# A nanobody against the sheet face of acylphosphatase

The surface this nanobody covers is a face of beta strands, bordered by loops, on an acylphosphatase from Desulfovibrionaceae. Nonpolar and aromatic side chains lie there among acidic and basic ones.

Target sequence: MTKSFHCVVTGKVKGGNFQSWVMDTATNMGLTGWVRYLSDDKAEILLQGEMAQAMRFKRKMRDEAPLPEVQDIEHEIIEHDKSYDGFEMRG

Starting nanobody: QLQLVESGGGLVQAGGSMRLSCAASGTISKYNMGWHRQAPGKQRELVAKIVISYRDYDDSVKGRFTISRDNTKNTVYLQMNSLKVEDTAVYYCAAENQFDDDDYYWGQGTQVTVSS

Here is the predicted structure of the unmutated complex.
Amino acid sequence: MTKSFHCVVTGKVKGGNFQSWVMDTATNMGLTGWVRYLSDDKAEILLQGEMAQAMRFKRKMRDEAPLPEVQDIEHEIIEHDKSYDGFEMRG
Amino acid sequence: QLQLVESGGGLVQAGGSMRLSCAASGTISKYNMGWHRQAPGKQRELVAKIVISYRDYDDSVKGRFTISRDNTKNTVYLQMNSLKVEDTAVYYCAAENQFDDDDYYWGQGTQVTVSS
């Protein structure tokens, strides 16, 4: 079973370059997966790769994401059969 | 492959409460879970969804309905309070397989009837 890092980030995620920042940052860290909006103030991210790198991504997003404020990042580690080859912005 | 079975529906007076349950045949922790409903002559609509601990609701049910899940029991719940006649519908449990291009698993539905 492939492990994935699944998270929801709370902040002003729409109206800027948040999704492209997530894609570029994840890709530079060797992580694959996707990002999409859940609402005006929530985005959903799924990451695959080394879980230590996924945890570093979470810290980097909290500290460096292009948002006025990252209010919260909730995550869980899940197992599933599908693996992703790249990183996708799903809007 | 994943099977979902709803229960807890029935007849209730307006202003009353009802709790729906959705038992899954397998592990639900990897899915985004939700409840949809279909009133007679209308299209099926999303009522509530849960992503990790984030919960989102249709405007018509905000403050009255609460979705929850117990991953250890592979069960999803919908607590419905302050029921209105317009809540009358067949309620369907859904599991979004967000890994496979918006694929969904659906239950058979449970009827909720709210009388005035």

All structures and binding effects here are computed, and none has been checked by experiment. Residues are numbered sequentially along each chain, without an antibody numbering scheme. Each candidate makes replacements in the binder's CDR loops and is compared with its parent, the current lead, which at first is the starting nanobody.

## CDR2 and CDR1 along the strands

Candidate 1. Is changing Tyr54 to Arg in CDR2 predicted to raise, lower or preserve binding?

Result: It lowers predicted binding sharply. The tyrosine rests against target Leu38 and Lys42, whereas the arginine variant cannot be placed reliably on the target. Losing the ring and bringing a positive charge near that lysine probably both hurt.

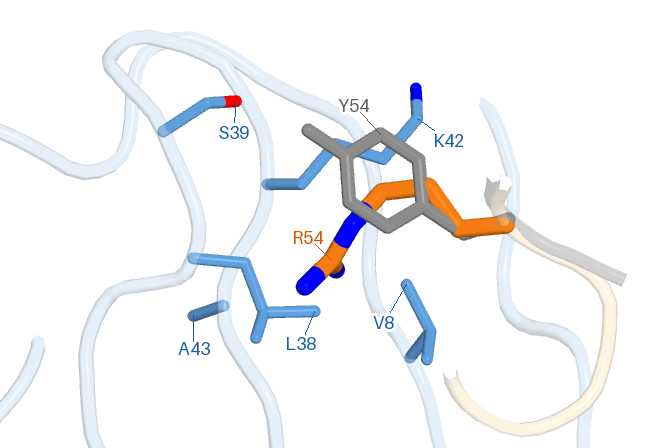
Tyr54 to Arg, laid onto the earlier pose, with the old side chain gray, the new one orange and target residues, including Leu38 and Lys42, blue. Dashes in these pictures mark polar contacts in a single prediction; the description keeps to bonds found in a majority of the models.

Candidate 2. How is modelled binding affected by Ser53 to Arg, also in CDR2?

Result: It hardly is, so serine stays. A hydrogen bond to target Glu74 becomes a salt bridge, with some packing against the same residue. The cost of ordering and desolvating a long side chain may cancel the added attraction.

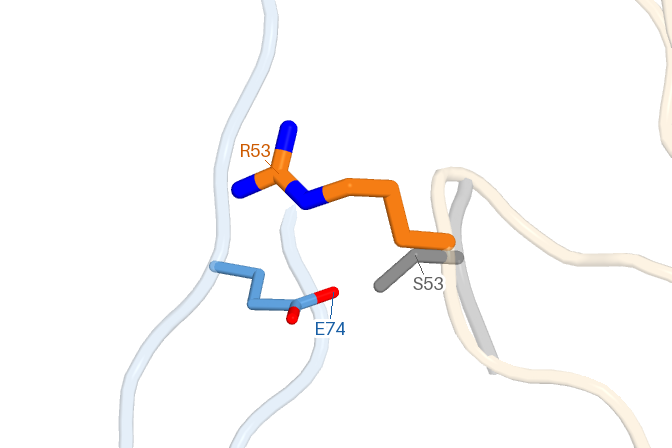
Ser53 to Arg, beside target Glu74.

Candidate 3. Relative to the current lead, would Ser53 to Asn be expected to raise or lower binding?

Result: Neither; predicted binding is about the same, and serine remains. Asparagine also hydrogen bonds to target Glu74 and adds some packing. The position appears to accept quite different hydrogen bond donors.

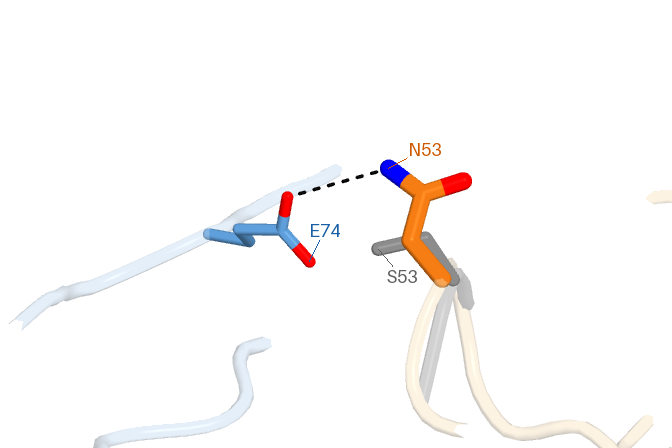
Ser53 to Asn, beside target Glu74.

Candidate 4. Does Ile52 to Asn, in CDR2, raise, lower or preserve predicted binding?

Result: It lowers it greatly in the model. Isoleucine lies across target His6, Cys7, Val8, Glu74 and Glu76, and without it no dependable binding arrangement emerges. A polar amide is probably a poor substitute for that nonpolar cover.

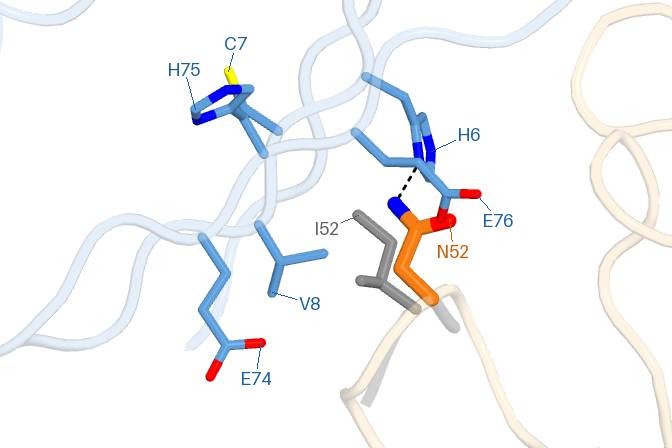
Ile52 to Asn, near target His6, Val8, Glu74 and Glu76.

Candidate 5. How is predicted binding affected by Asn32 to Asp, in CDR1?

Result: Very negatively. Asparagine hydrogen bonds to target Glu44, while the aspartate variant's placement is uncertain. Aspartate has nearly the same shape but cannot donate that bond, and its charge would likely repel the glutamate.

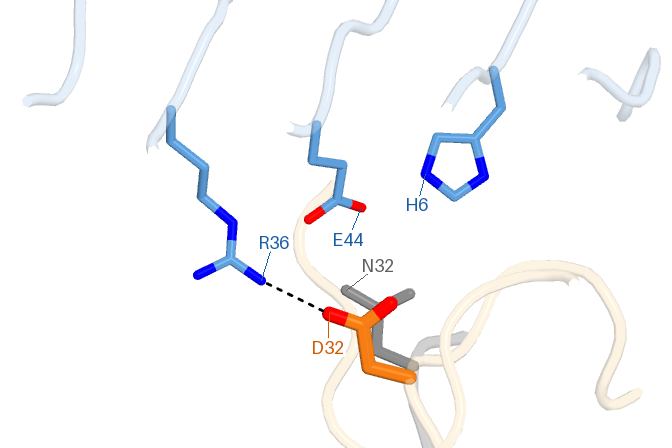
Asn32 to Asp, with target His6, Arg36 and Glu44.

Candidate 6. Against the current lead, would Ile52 to His be expected to raise or lower binding?

Result: Lower it, most likely by a lot. The model no longer settles on a bound position. A flat, polar ring presumably cannot reproduce isoleucine's fit over target His6, Cys7 and Val8, which agrees with the asparagine result at this position.

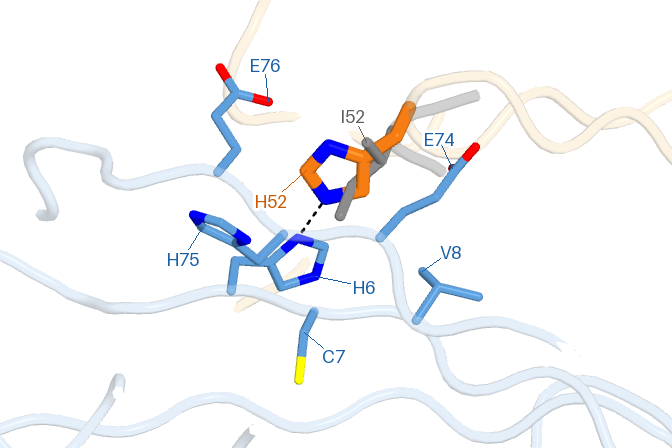
Ile52 to His, near target His6, Cys7, Val8 and Glu74.

Candidate 7. Is Asn32 to Leu predicted to raise, lower or preserve binding?

Result: It lowers predicted binding, so the starting nanobody is still the current lead. Leucine is close to asparagine in size but has no polar group to offer target Glu44. That is the likely cause, although the modelled complex is too uncertain to show new contacts.

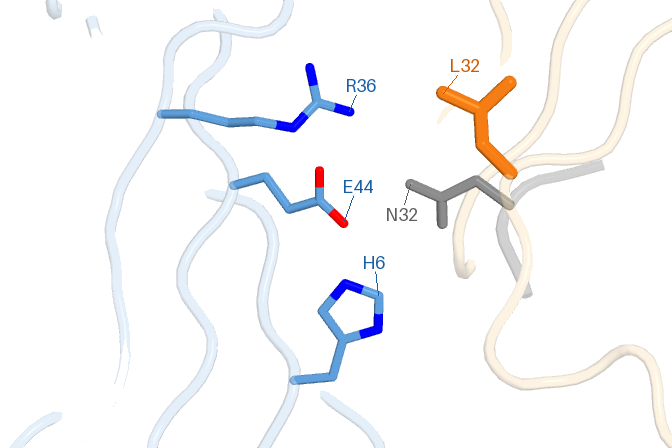
Asn32 to Leu, with target His6, Arg36 and Glu44.

## CDR3 near target Trp34, CDR2 near target Val8

Candidate 8. How is computed binding affected by Asp101 to Leu, in CDR3?

Result: Very little, and the replacement is not kept. Aspartate has no steady partner in this model, whereas leucine meets target Trp34, Arg36 and Arg90. Other shifts may offset that gain: binder Lys49 approaches the similarly charged target Arg36, and binder Gln98 changes backbone hydrogen bonds and stops packing against target Trp34.

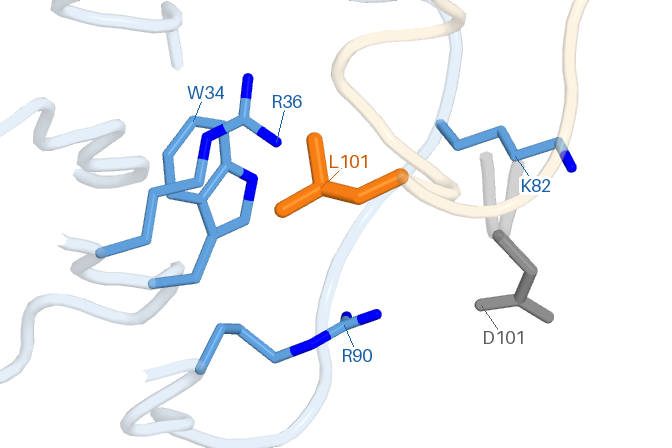
Asp101 to Leu, with target Trp34, Arg36, Lys82 and Arg90.

Candidate 9. Relative to the current lead, would Ile52 to Leu be expected to raise or lower binding?

Result: Raise it, most likely, and this becomes the current lead. Leucine keeps the contacts with target His6, Cys7, Val8 and Glu74, though not Glu76, and binder Ser53 gains a backbone hydrogen bond to target Glu74. Moving the side chain's branch point may let the loop settle better while staying nonpolar.

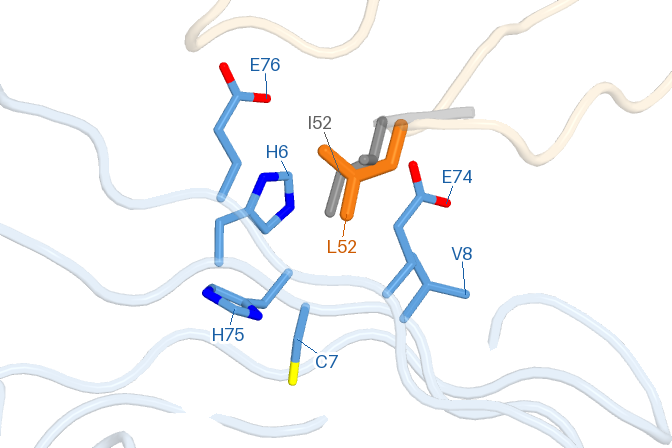
Ile52 to Leu, near target His6, Val8, Glu74 and Glu76.

## CDR1 beside target Ile78

Candidate 10. Does Lys30 to Tyr raise, lower or preserve predicted binding?

Result: It lowers it in the model. Lysine lies against target Ile78, and tyrosine keeps that contact while also reaching target His80. The contacts do not explain the loss.

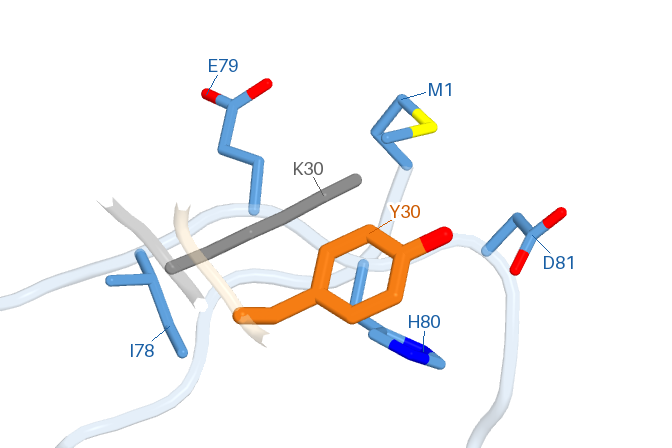
Lys30 to Tyr, with target Ile78, Glu79 and His80.

Candidate 11. How is predicted binding affected by Lys30 to Pro?

Result: Positively, and proline joins Leu52 in the current lead. It only grazes target Ile78 and Glu79, where lysine packs against the former, but binder Phe99 gains contact with target Tyr84. Since proline restricts the backbone, the benefit may come from loop shape.

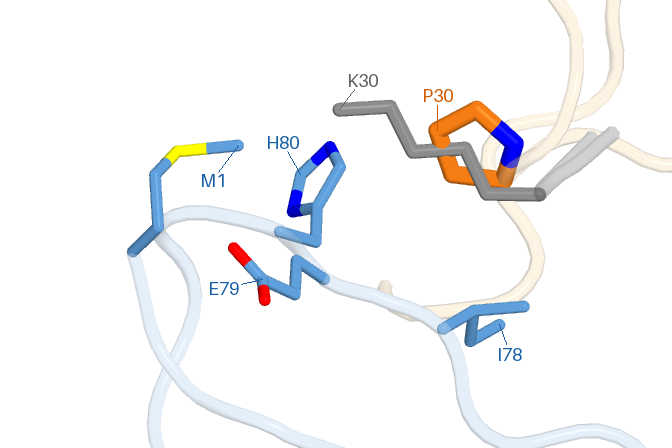
Lys30 to Pro, with target Ile78, Glu79 and His80.

## The binder's aromatic contacts and their surroundings

Candidate 12. Compared with the current lead, would Tyr54 to Phe together with Asp101 to Arg be expected to raise or lower binding?

Result: Raise it, most likely, and both are carried forward. Phenylalanine keeps the ring's contacts with target Leu38 and Lys42. In the parent, binder Asp101 now forms a salt bridge with target Arg90 but sits near the negative target Glu88. Arginine reverses this, pairing with Glu88 while lying against the positive Arg90. Because the replacements arrive together, neither can be given the credit.

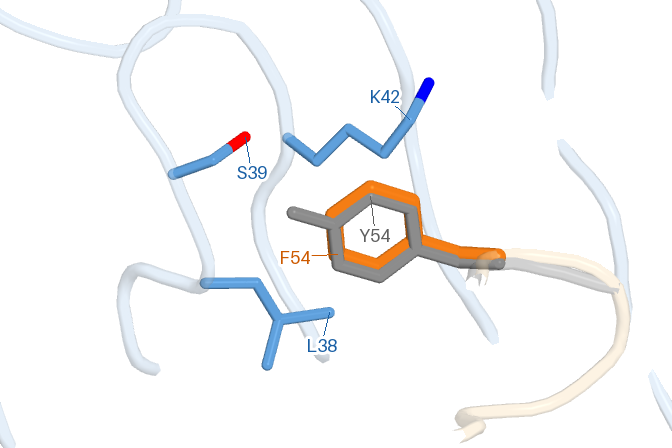
Tyr54 to Phe, with target Leu38, Ser39 and Lys42.

Candidate 13. Is Phe99 to Tyr, in CDR3, predicted to raise, lower or preserve binding?

Result: It lowers predicted binding. Phenylalanine nestles among target Leu46, His80, Lys82 and Tyr84. Tyrosine gains a backbone hydrogen bond to Tyr84 but packs only against Lys82, and binder Arg101 loses its salt bridge to target Glu88. The added hydroxyl seems to displace the ring from a partly nonpolar site.

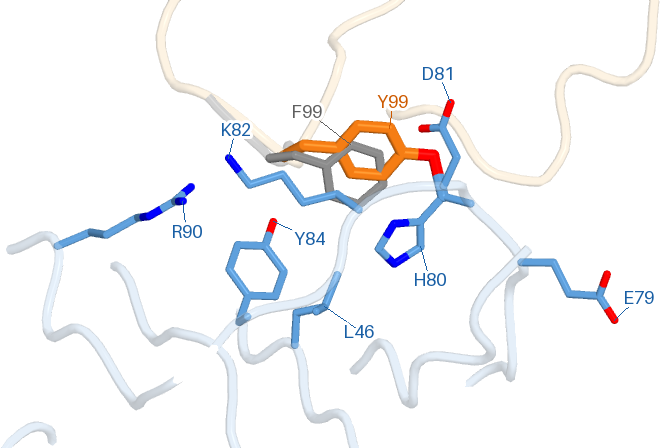
Phe99 to Tyr, with target Leu46, His80, Lys82 and Tyr84.

Candidate 14. How is modelled binding affected by Ser29 to Leu in CDR1, combined with Phe54 to Asp?

Result: Very negatively. In the current lead, serine just brushes target Glu76 and Ile78, and phenylalanine covers target Leu38 and Lys42. The variant yields no trustworthy complex. Loss of the ring is a plausible cause, as with arginine at binder position 54, but the new leucine may contribute.

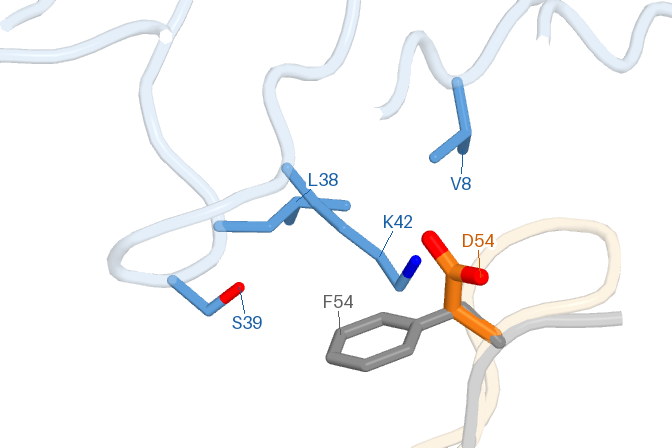
Phe54 to Asp, laid onto the earlier pose, with target Val8, Leu38, Ser39 and Lys42.

## CDR1 near target Glu44 and Arg36

Candidate 15. Relative to the current lead, would Asn32 to Ser be expected to raise or lower binding?

Result: Lower it, most likely by a wide margin. Serine hydrogen bonds to target Arg36 in place of Glu44, perhaps because it is too short to reach the glutamate. The disturbance spreads: binder Leu52, Phe99 and Asp100 lose, respectively, packing with target His75, a backbone hydrogen bond to target Arg90 and a salt bridge with target Lys82.

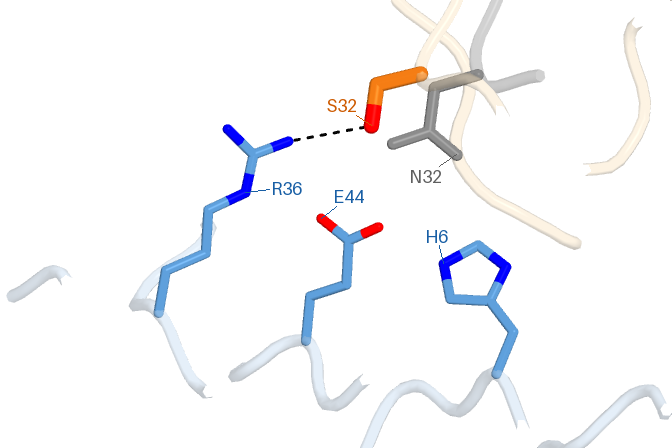
Asn32 to Ser, with target His6, Arg36 and Glu44.

Candidate 16. Do Pro30 to Tyr and Asn32 to Thr together raise, lower or preserve predicted binding?

Result: They lower it steeply in the model. Tyrosine lies more fully against target Ile78 than proline does, while threonine, like serine, leaves target Glu44 for Arg36. Binder Leu52 and Phe99 again lose their contacts with target His75 and Arg90. Each replacement echoes an earlier setback, but their shares cannot be separated.

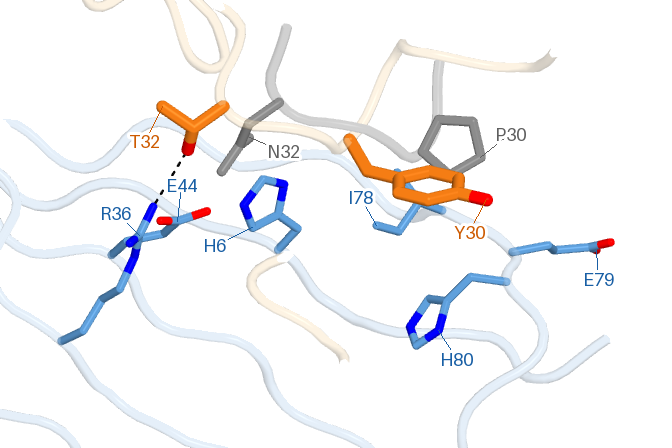
Pro30 to Tyr and Asn32 to Thr, with target Arg36, Glu44 and Ile78.

## Around target Trp34 and Leu38

Candidate 17. How is predicted binding affected by Gln98 to Leu, in CDR3?

Result: Positively, and this becomes the current lead. Both side chains rest on target Trp34, but leucine also reaches target His6, and one backbone hydrogen bond moves from target Arg90 to Tyr84. Binder Phe99 gains contact with target Ser4 while losing its own backbone bond to Arg90. A branched nonpolar side chain probably suits the tryptophan and histidine rings better than an amide does.

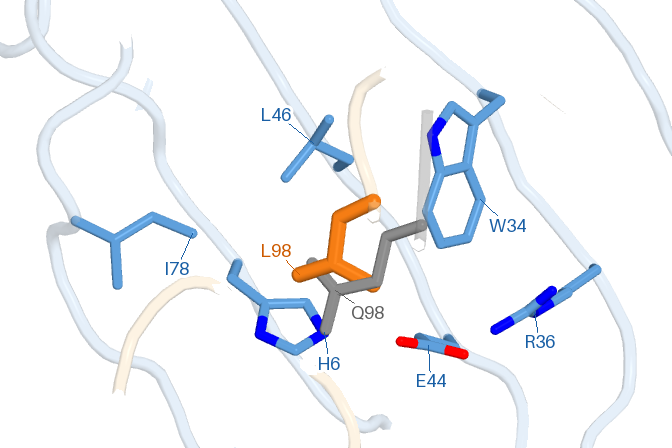
Gln98 to Leu, with target His6, Trp34 and Leu46.

Candidate 18. Against the current lead, would Leu98 to Gly be expected to raise or lower binding?

Result: Lower it, most likely. Glycine gives up the contacts with target His6 and Trp34, keeping only the backbone bond to target Tyr84. Binder Phe99 takes up those two rings but leaves target Ser4, and binder Arg101 loses its salt bridge to target Glu88. The rearrangement apparently cannot make up for the missing side chain.

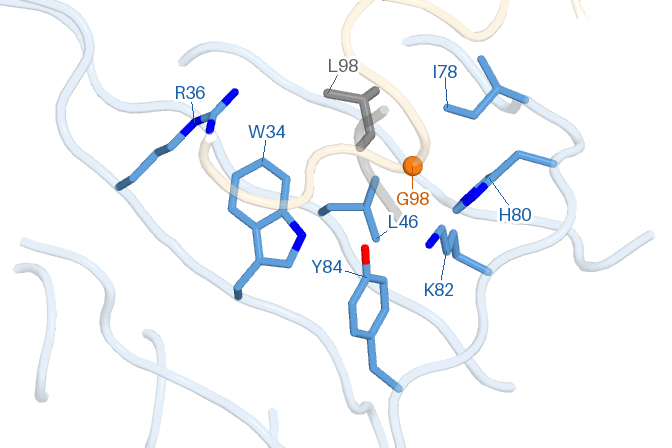
Leu98 to Gly, with target Trp34, Leu46 and Tyr84.

Candidate 19. Is Lys49 to Gly, in CDR2, predicted to raise, lower or preserve binding?

Result: It lowers predicted binding severely. Lysine makes only glancing contact with target Leu38 and glycine has no steady partner, so the contacts do not explain so large a loss. Glycine may loosen the backbone that supports CDR2.

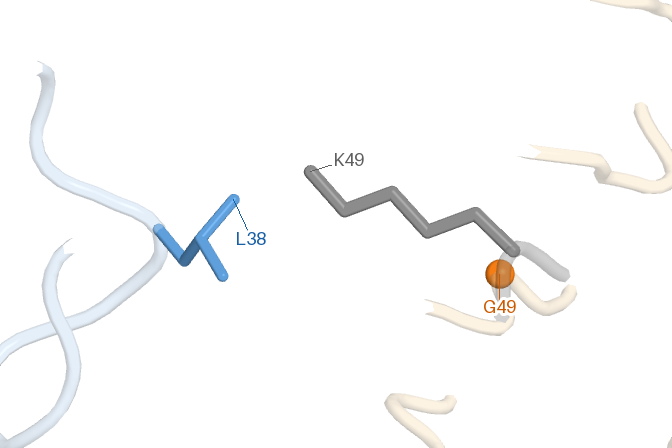
Lys49 to Gly, beside target Leu38.

## The interface as a whole

The best design is candidate 17, predicted to bind far better than the starting nanobody. It carries Lys30 to Pro, Ile52 to Leu, Tyr54 to Phe, Gln98 to Leu and Asp101 to Arg.

Final nanobody: QLQLVESGGGLVQAGGSMRLSCAASGTISPYNMGWHRQAPGKQRELVAKIVLSFRDYDDSVKGRFTISRDNTKNTVYLQMNSLKVEDTAVYYCAAENLFDRDDYYWGQGTQVTVSS

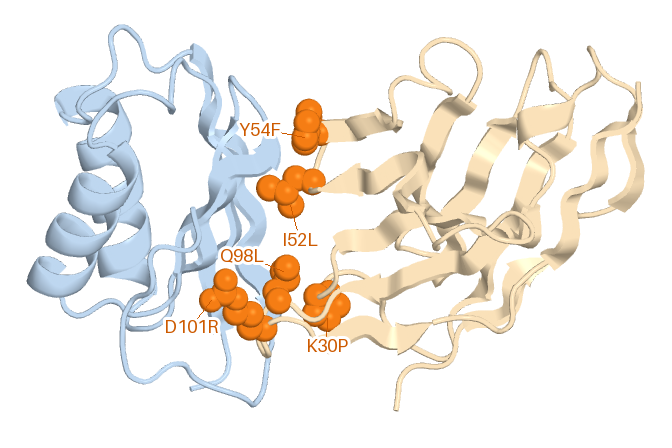
The whole final complex, with the target pale blue, the binder pale orange and the side chains that differ from the start as orange spheres.

The predictions favor a binder that covers two patches of this sheet with nonpolar side chains. In CDR2, that means leucine at position 52 over target His6, Cys7 and Val8, and an aromatic ring at 54 against target Leu38 and Lys42. In CDR3, it means leucine at 98 against target His6 and Trp34, and phenylalanine at 99 against target Leu46, Ile78 and His80.

Among polar contacts, they favor binder Asn32, whose neutral amide bonds to target Glu44 and which no tested alternative matches. Binder position 53 is more permissive, engaging target Glu74 through serine, asparagine or arginine. Salt bridges join binder Glu96, Asp100 and Arg101 to target Arg36, Lys82 and Glu88, respectively, although no candidate isolates their value. Binder Pro30 and Lys49 are favored despite scant contact, possibly for loop support.

On the binder, the predictions argue against polar side chains at 52, loss of the ring at 54, tyrosine at 30 or 99, and glycine at 49 or 98. They also show that an added contact does not by itself make a better design.